# Mutating a minibinder against a DUF5067 domain-containing protein

The target was a DUF5067 domain-containing protein from Fructilactobacillus.

Target sequence: MKKQIILGLAAVATLSLAGCSSSKQSQSKLKSATTSKTSQQPSFRNNVAQLNDKTIRIKGVKTIKQPNESSPSMVAFIYQVTNKSNHSMTPMDAWNANMKVMQNKQKLDQTEFSDDSLPSNPNENIAKGQTVKSSVVYKLNNTKDPISINASQGINQNAIDPNSNQQIDGTDVGTQTFAISQ

Starting binder: KEPPFPLKLNASEDYPGMWSMKVDLAKYGFTREEIIEIFKKILKENGITDYFFSFDDDRDIAYAFANKN

A model of the two together, with the target as the first chain:
Amino acid sequence: MKKQIILGLAAVATLSLAGCSSSKQSQSKLKSATTSKTSQQPSFRNNVAQLNDKTIRIKGVKTIKQPNESSPSMVAFIYQVTNKSNHSMTPMDAWNANMKVMQNKQKLDQTEFSDDSLPSNPNENIAKGQTVKSSVVYKLNNTKDPISINASQGINQNAIDPNSNQQIDGTDVGTQTFAISQ
Amino acid sequence: KEPPFPLKLNASEDYPGMWSMKVDLAKYGFTREEIIEIFKKILKENGITDYFFSFDDDRDIAYAFANKN
Repeated sequence: MKKQIILGLAAVATLSLAGCSSSKQSQSKLKSATTSKTSQQPSFRNNVAQLNDKTIRIKGVKTIKQPNESSPSMVAFIYQVTNKSNHSMTPMDAWNANMKVMQNKQKLDQTEFSDDSLPSNPNENIAKGQTVKSSVVYKLNNTKDPISINASQGINQNAIDPNSNQQIDGTDVGTQTFAISQ
Repeated sequence: KEPPFPLKLNASEDYPGMWSMKVDLAKYGFTREEIIEIFKKILKENGITDYFFSFDDDRDIAYAFANKN
């Protein structure tokens, strides 16, 4: 494939105002940190949330029906977290900071559930450049409606509200929907 | 209802370790339920049991993802 992966309306920014921008990049992208590279901007497409400090990739969506139930009561997401930053993180903290899980516009409650088919590394340290796989389980409100996940840039680890000593929420990146009926 | 084109699982460089399919629902007039059944049929024909479906609401695209064994 040629390099013209379409740095998209790219290659115009700083240079067109102060220099030449006949190159392949749009200068307007520099003003807003926009760019042509497919993986450079925050996005949540399909099963992949590409964020500034991490990538979260959903690898599985499994309903859970316990032996005494007539229908599933829980859903598990199997995911990977790749740390792009110089700050350590864990899979569970990364998921909770960035992924809001809803069914019918109602936030689902997380629950603890263990099974051999579900990787469980919620507190494993992820060094820069490393990837760790884990899972998270939610209680379902019903057995048919899909699950919506809204991704955000999450909390800037260096941006703490001085009054509440809590991290400040990041910018909304998008929503993807996952079927649970099989 | 059947797709008007051959729909096949593809190895994806964008999703390492996974096979995927996608369909533009609005372009071809599929409901989500219809395309899920089509996806399931194709996955079954390929002997695949580890999969899930997602939808990009902004673009009205349906996806199937399957893990490579």

All structures here were computed rather than measured, so every effect on binding is a prediction.

## Step 1: N10I and Y15H

In the binder's loops, N10 had no steady target contact, while Y15 hydrogen-bonded to target N46 and rested against N47 and V48. The predicted binding outlook was positive, and this variant became the running best.

I10 stayed free. H15 bonded to the backbone of target N46 and added R57 to its neighbors, while in the shifted pose binder S54 bonded to target N47. The smaller ring may suit this polar patch, though neither mutation was tested alone.

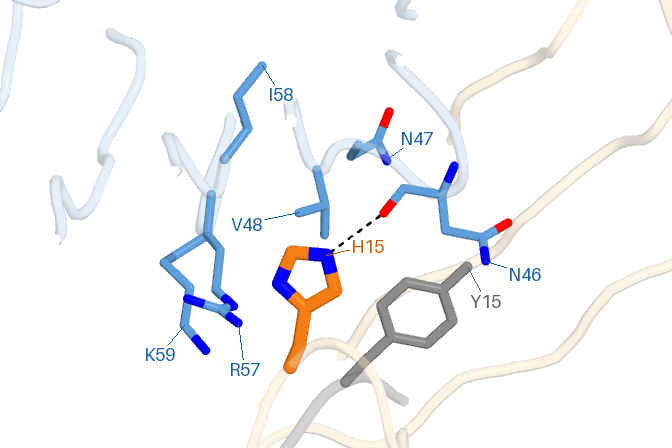
Y15H beside target N46, N47, V48 and R57, with the old side chain gray, the new one orange and target residues blue. Dashes in these pictures mark polar contacts in a single prediction; only those that persist from model to model count as bonds in the text.

## Step 2: H15I, I36M, F52L and D56Q

Binder H15 bonded to target N46, and helix residue I36 grazed target A179. On the binder's second strand, F52 covered target K59, G60, V61 and F178, and D56 bonded to target Q176. Against the running best, predicted binding was inferior.

The binder docked differently, with I15 near target K59 and I78, L52 near target V61 to T63 and I180, and Q56 bonded to target R45 and Q176. Losing both rings may have loosened the original placement.

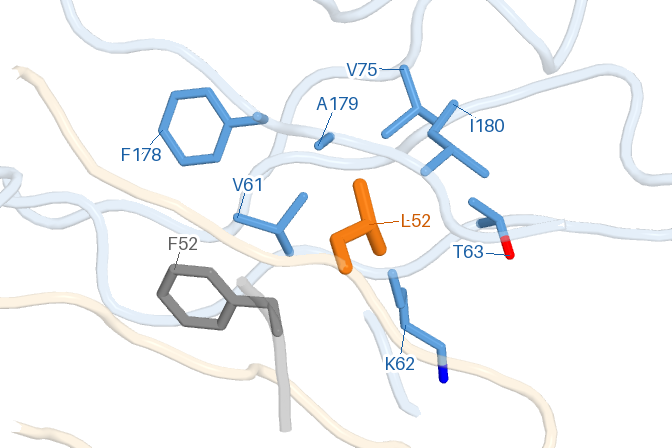
F52L with target V61, K62, T63, F178 and I180.

## Step 3: H15Y and F55Y

Binder H15 touched target N46, N47, V48 and R57, while second-strand F55 paired backbones with target T177. The variant was expected to be less able to bind.

Y55 kept that pairing and reached target A179. Y15 still bonded to target N46 but left N47 and R57, and binder D14 lost its bond to target N46. With step 1, this suggested a preference for histidine at 15.

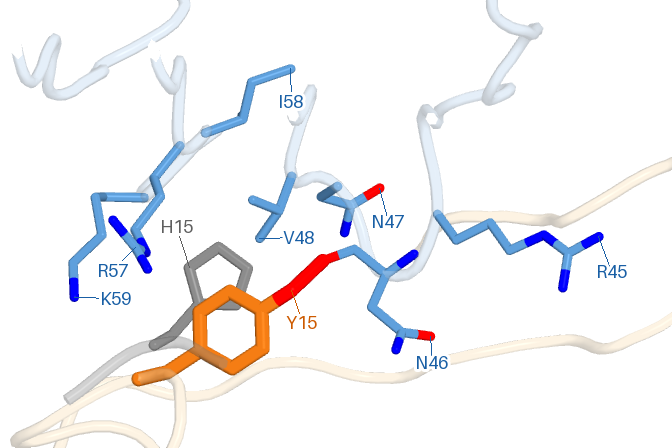
H15Y with target N46, N47, V48 and R57.

## Step 4: F52N, F55W, Y63F and F65I

Binder F52 lay against target V61 and F178, F55 paired with target T177, and third-strand Y63 and F65 touched target N46. The computed binding outlook was strongly negative.

No reliable pose emerged, so new contacts could not be read. Asparagine probably replaced the broad nonpolar face of F52 poorly, but any of the mutations could have contributed.

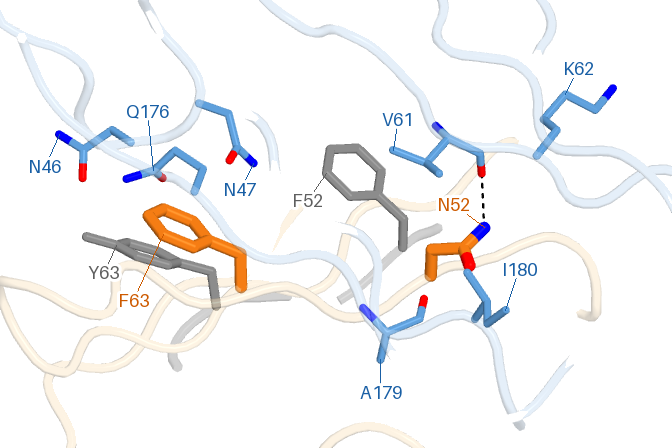
F52N and Y63F with target N46, N47, V61 and K62.

## Step 5: K8Y, I10K and R59I

Binder loop residues K8 and I10 had no lasting target contact, while R59, in another loop, pressed against the similarly positive target R45. Modeled binding was superior, making this the running best.

Y8 and K10 stayed off the interface. I59 still touched target R45, which now formed a salt bridge with binder D56, although binder Y63 lost its bond to target N46. Removing the repulsion plausibly let the target arginine settle beside an acidic partner.

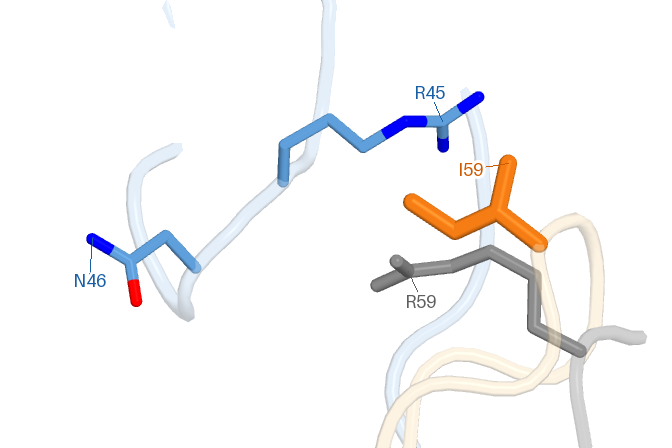
R59I with target R45 and N46.

## Step 6: K10Q, F52M, F55W and F65A

Binder K10 was free, F52 covered the patch around target V61, F55 paired with target T177, and F65 touched target N46. The variant was predicted to bind about as well, and was not kept.

M52 covered the same patch plus target N47 and I58, W55 retained the backbone bond, and Q10 reached target V12 and A13. A65 only brushed the target. Methionine seemed a workable nonpolar substitute, although gains may have masked losses.

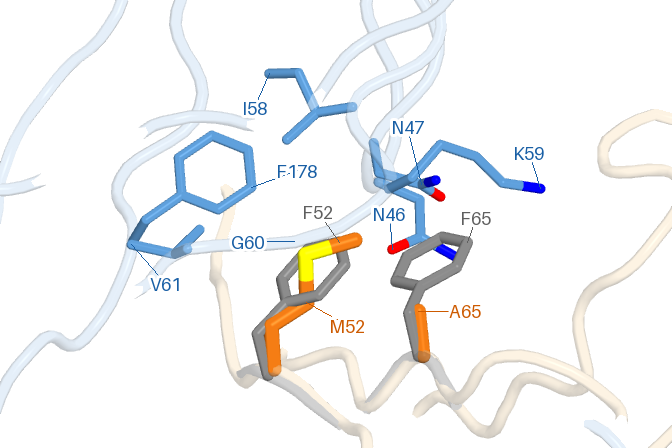
F52M and F65A with target N46, N47, V61 and F178, the old binder overlaid on the new pose.

## Step 7: D14E and D56Q

Binder loop residue D14 bonded to target N46 and R57, and D56 engaged target R45 and Q176. The predicted outlook for binding was negative.

E14 kept its backbone bond to target R57 but lost the bond to N46. Neutral Q56 still bonded to target Q176 but gave up the salt bridge. Length at 14, charge at 56, or both probably mattered.

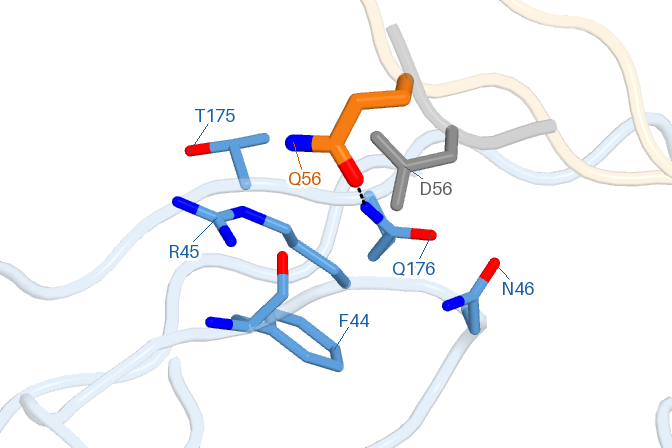
D56Q with target R45 and Q176.

## Step 8: M18R, K40H and D57N

M18, on the binder's first strand, leaned on target K59, while binder K40 and D57 skimmed target Q182 and T177, respectively. Computed binding was far inferior to the running best.

R18 bonded to the backbone of target K59, and N57 to target T177. However, binder P16 lost its backbone bond to target K59, and binder D50 its salt bridge with target K62. Placing arginine beside a positive lysine may have unsettled this edge.

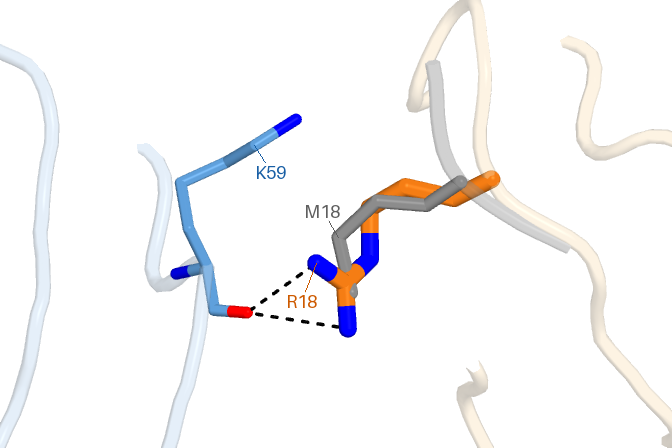
M18R with target K59.

## Step 9: K10E, H15Y, P16D and I59R

Binder K10 was free, H15 sat between target N46 and R57, P16 bonded to target K59, and I59 touched target R45. The mutations were expected to leave the binder less able to bind.

Y15 contacted only target N46, D16 lost the backbone bond, and R59 returned a positive charge to the vicinity of target R45. Those reversions may have undone earlier gains, and losing proline may have slackened the loop.

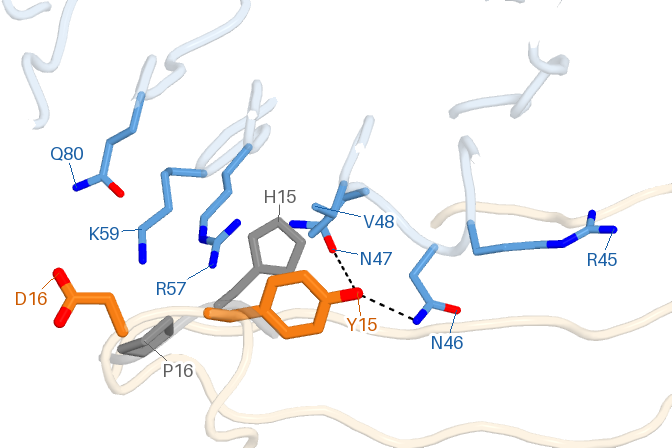
H15Y and P16D with target N46, R57, K59 and Q80.

## Step 10: K27I, F55S, I59V and N67Y

Binder K27 lay off the interface, F55 paired with target T177, I59 touched target R45, and N67 grazed target K59. The modeled binding outlook was sharply negative.

S55 kept the pairing and Y67 bonded to the backbone of target K59, but the shorter V59 lost contact. These contacts hardly explain so large a drop. Serine may have supported the strand less well than an aromatic residue.

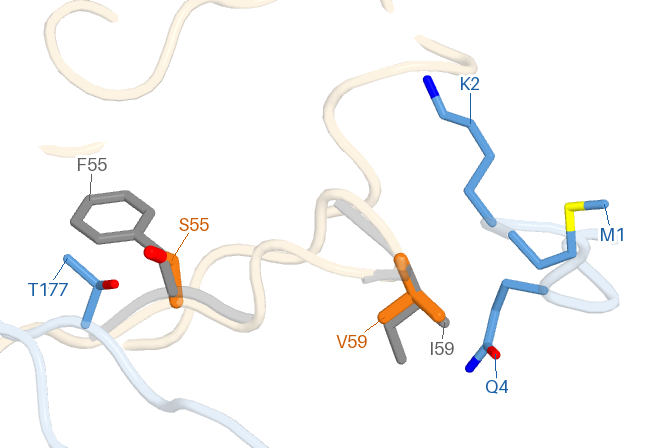
F55S and I59V with target M1, K2, Q4 and T177, the old binder overlaid on the new pose.

## Step 11: K27L, K40L, F53K and N67E

Binder F53, on the second strand, paired backbones with target A179. K40 and N67 lightly touched target Q182 and K59, and binder K27 was free. Predicted binding fell far below the running best.

The binder could not be placed with confidence. Lysine can make the same backbone bond, so one possibility is that the F53 ring had helped hold the strand in shape.

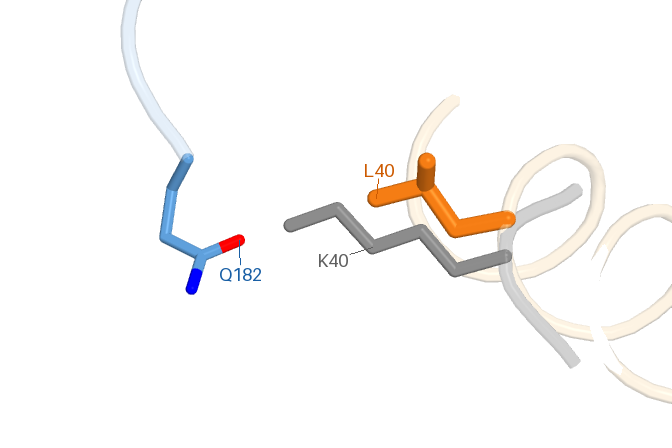
K40L with target Q182, the variant overlaid on the earlier pose.

## Step 12: F53A, F55L and D56Y

Binder F53 and F55 paired with target A179 and T177, while D56 formed the salt bridge to target R45. The variant was expected to be much less able to bind.

Its pose was too uncertain to interpret. Removing both phenylalanines and the acid may have cost strand support and charge attraction together.

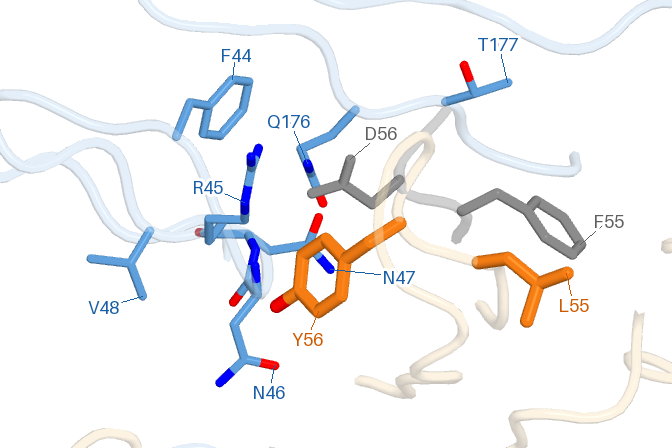
D56Y and F55L with target R45, Q176 and T177, the variant overlaid on the earlier pose.

## Step 13: H15S, K22L, K40T and D56I

Binder H15 bonded to target N46, and D56 to target R45 and Q176. Binder K22 had no steady partner, and K40 brushed target Q182. The predicted binding outlook was very poor.

Again no dependable pose formed. Serine lacks histidine's reach and isoleucine cannot form a salt bridge, so both polar anchors may have failed.

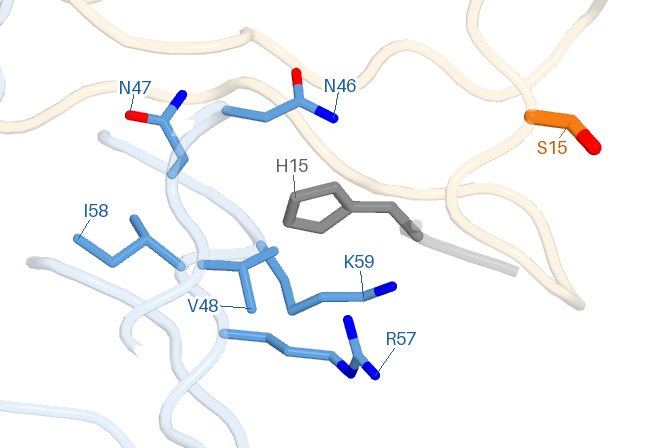
H15S with target N46, N47, V48 and R57, the variant overlaid on the earlier pose.

## Step 14: E13N and F53E

Binder loop residue E13 grazed target T34, and F53 paired with target A179. Set against the running best, modeled binding was far inferior.

N13 had no steady contact. E53 kept the backbone bond, yet the binder adopted a different pose. Every variant replacing F53 fared much worse, suggesting a structural role for the ring, though none isolated it.

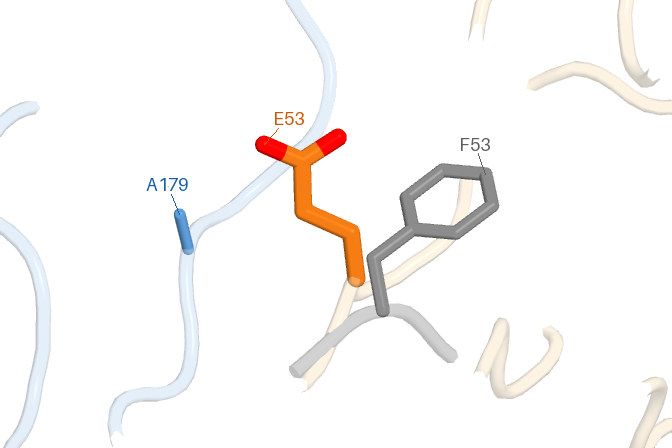
F53E with target A179.

## Step 15: A11E, S20E, K22S and F65H

Binder loop residue A11 and first-strand S20 and K22 had no steady target contacts, while F65 rested on target N46. The variant was predicted to be better able to bind and became the running best.

E20 and H65 both hydrogen-bonded to target N46, while binder E11 and S22 stayed free and H15 let go of target V48. An asparagine amide both donates and accepts hydrogen bonds, so polar partners probably served it better than a phenyl ring.

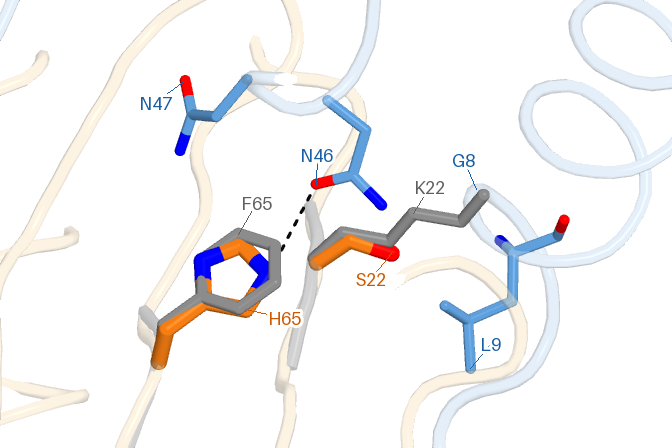
F65H and K22S with target G8, L9, N46 and N47, the old binder overlaid on the new pose.

## Step 16: E11P, V23I and A26K

Binder loop residues E11 and A26 and first-strand V23 all lacked steady target contacts. The computed binding outlook was neutral, so the running best stood.

Their replacements also stayed off the interface, which probably explains the indifference. Binder H15 regained target V48, while binder D57 lost a bond to target T177.

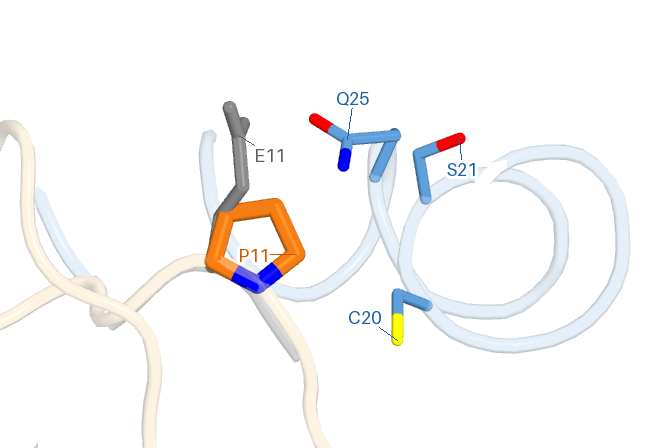
E11P with target C20, S21 and Q25, the old binder overlaid on the new pose.

## Step 17: L7P, F55V, I59V and H65F

Binder L7 was free, F55 paired with target T177, I59 touched target R45, and H65 bonded to target N46. Predicted binding was far inferior to the running best.

No trustworthy pose was found. Phenylalanine cannot make histidine's side-chain hydrogen bond, and, as in steps 10 and 12, losing the aromatic ring at 55 may have hurt.

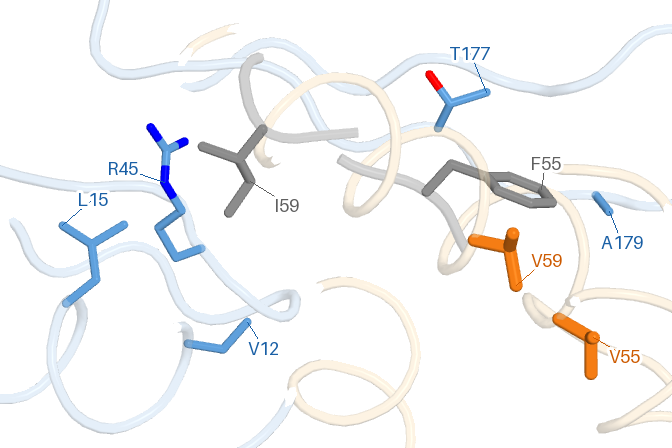
F55V and I59V with target R45, T177 and A179, the variant overlaid on the earlier pose.

## What this target wants from a binder

The best design came from step 15 and was predicted to bind far better than the start, with a confidently modeled interface. It carried K8Y, N10K, A11E, Y15H, S20E, K22S, R59I and F65H.

Final binder: KEPPFPLYLKESEDHPGMWEMSVDLAKYGFTREEIIEIFKKILKENGITDYFFSFDDDIDIAYAHANKN

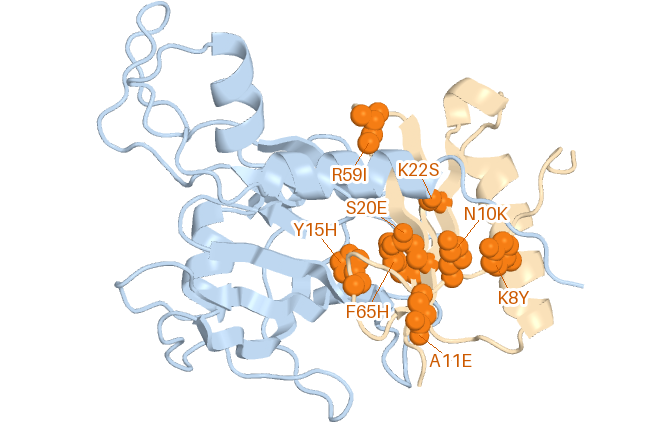
The final complex, with the target pale blue, the binder pale orange and side chains that differ from the start as orange spheres.

The predictions favor a binder strand whose backbone pairs with target A179 and T177 through positions 53 and 55, with phenylalanine at 53 and an aromatic residue at 55. Position 52 suits a large nonpolar side chain, phenylalanine or perhaps methionine, over target K59 to V61 and F178.

Around target N46 and N47, they favor hydrogen-bonding partners: binder D14, H15, E20, S54 and H65. Target R45 suits an acid at binder position 56 and an uncharged isoleucine at 59. Binder P16 and M18 serve target K59, and binder D50 complements target K62.

Because mutations always came in groups, these preferences are inferences. Taken together, the predictions argue against placing positive charges beside target R45 or K59, removing the acid at binder position 56, or stripping the rings from binder positions 53 and 55.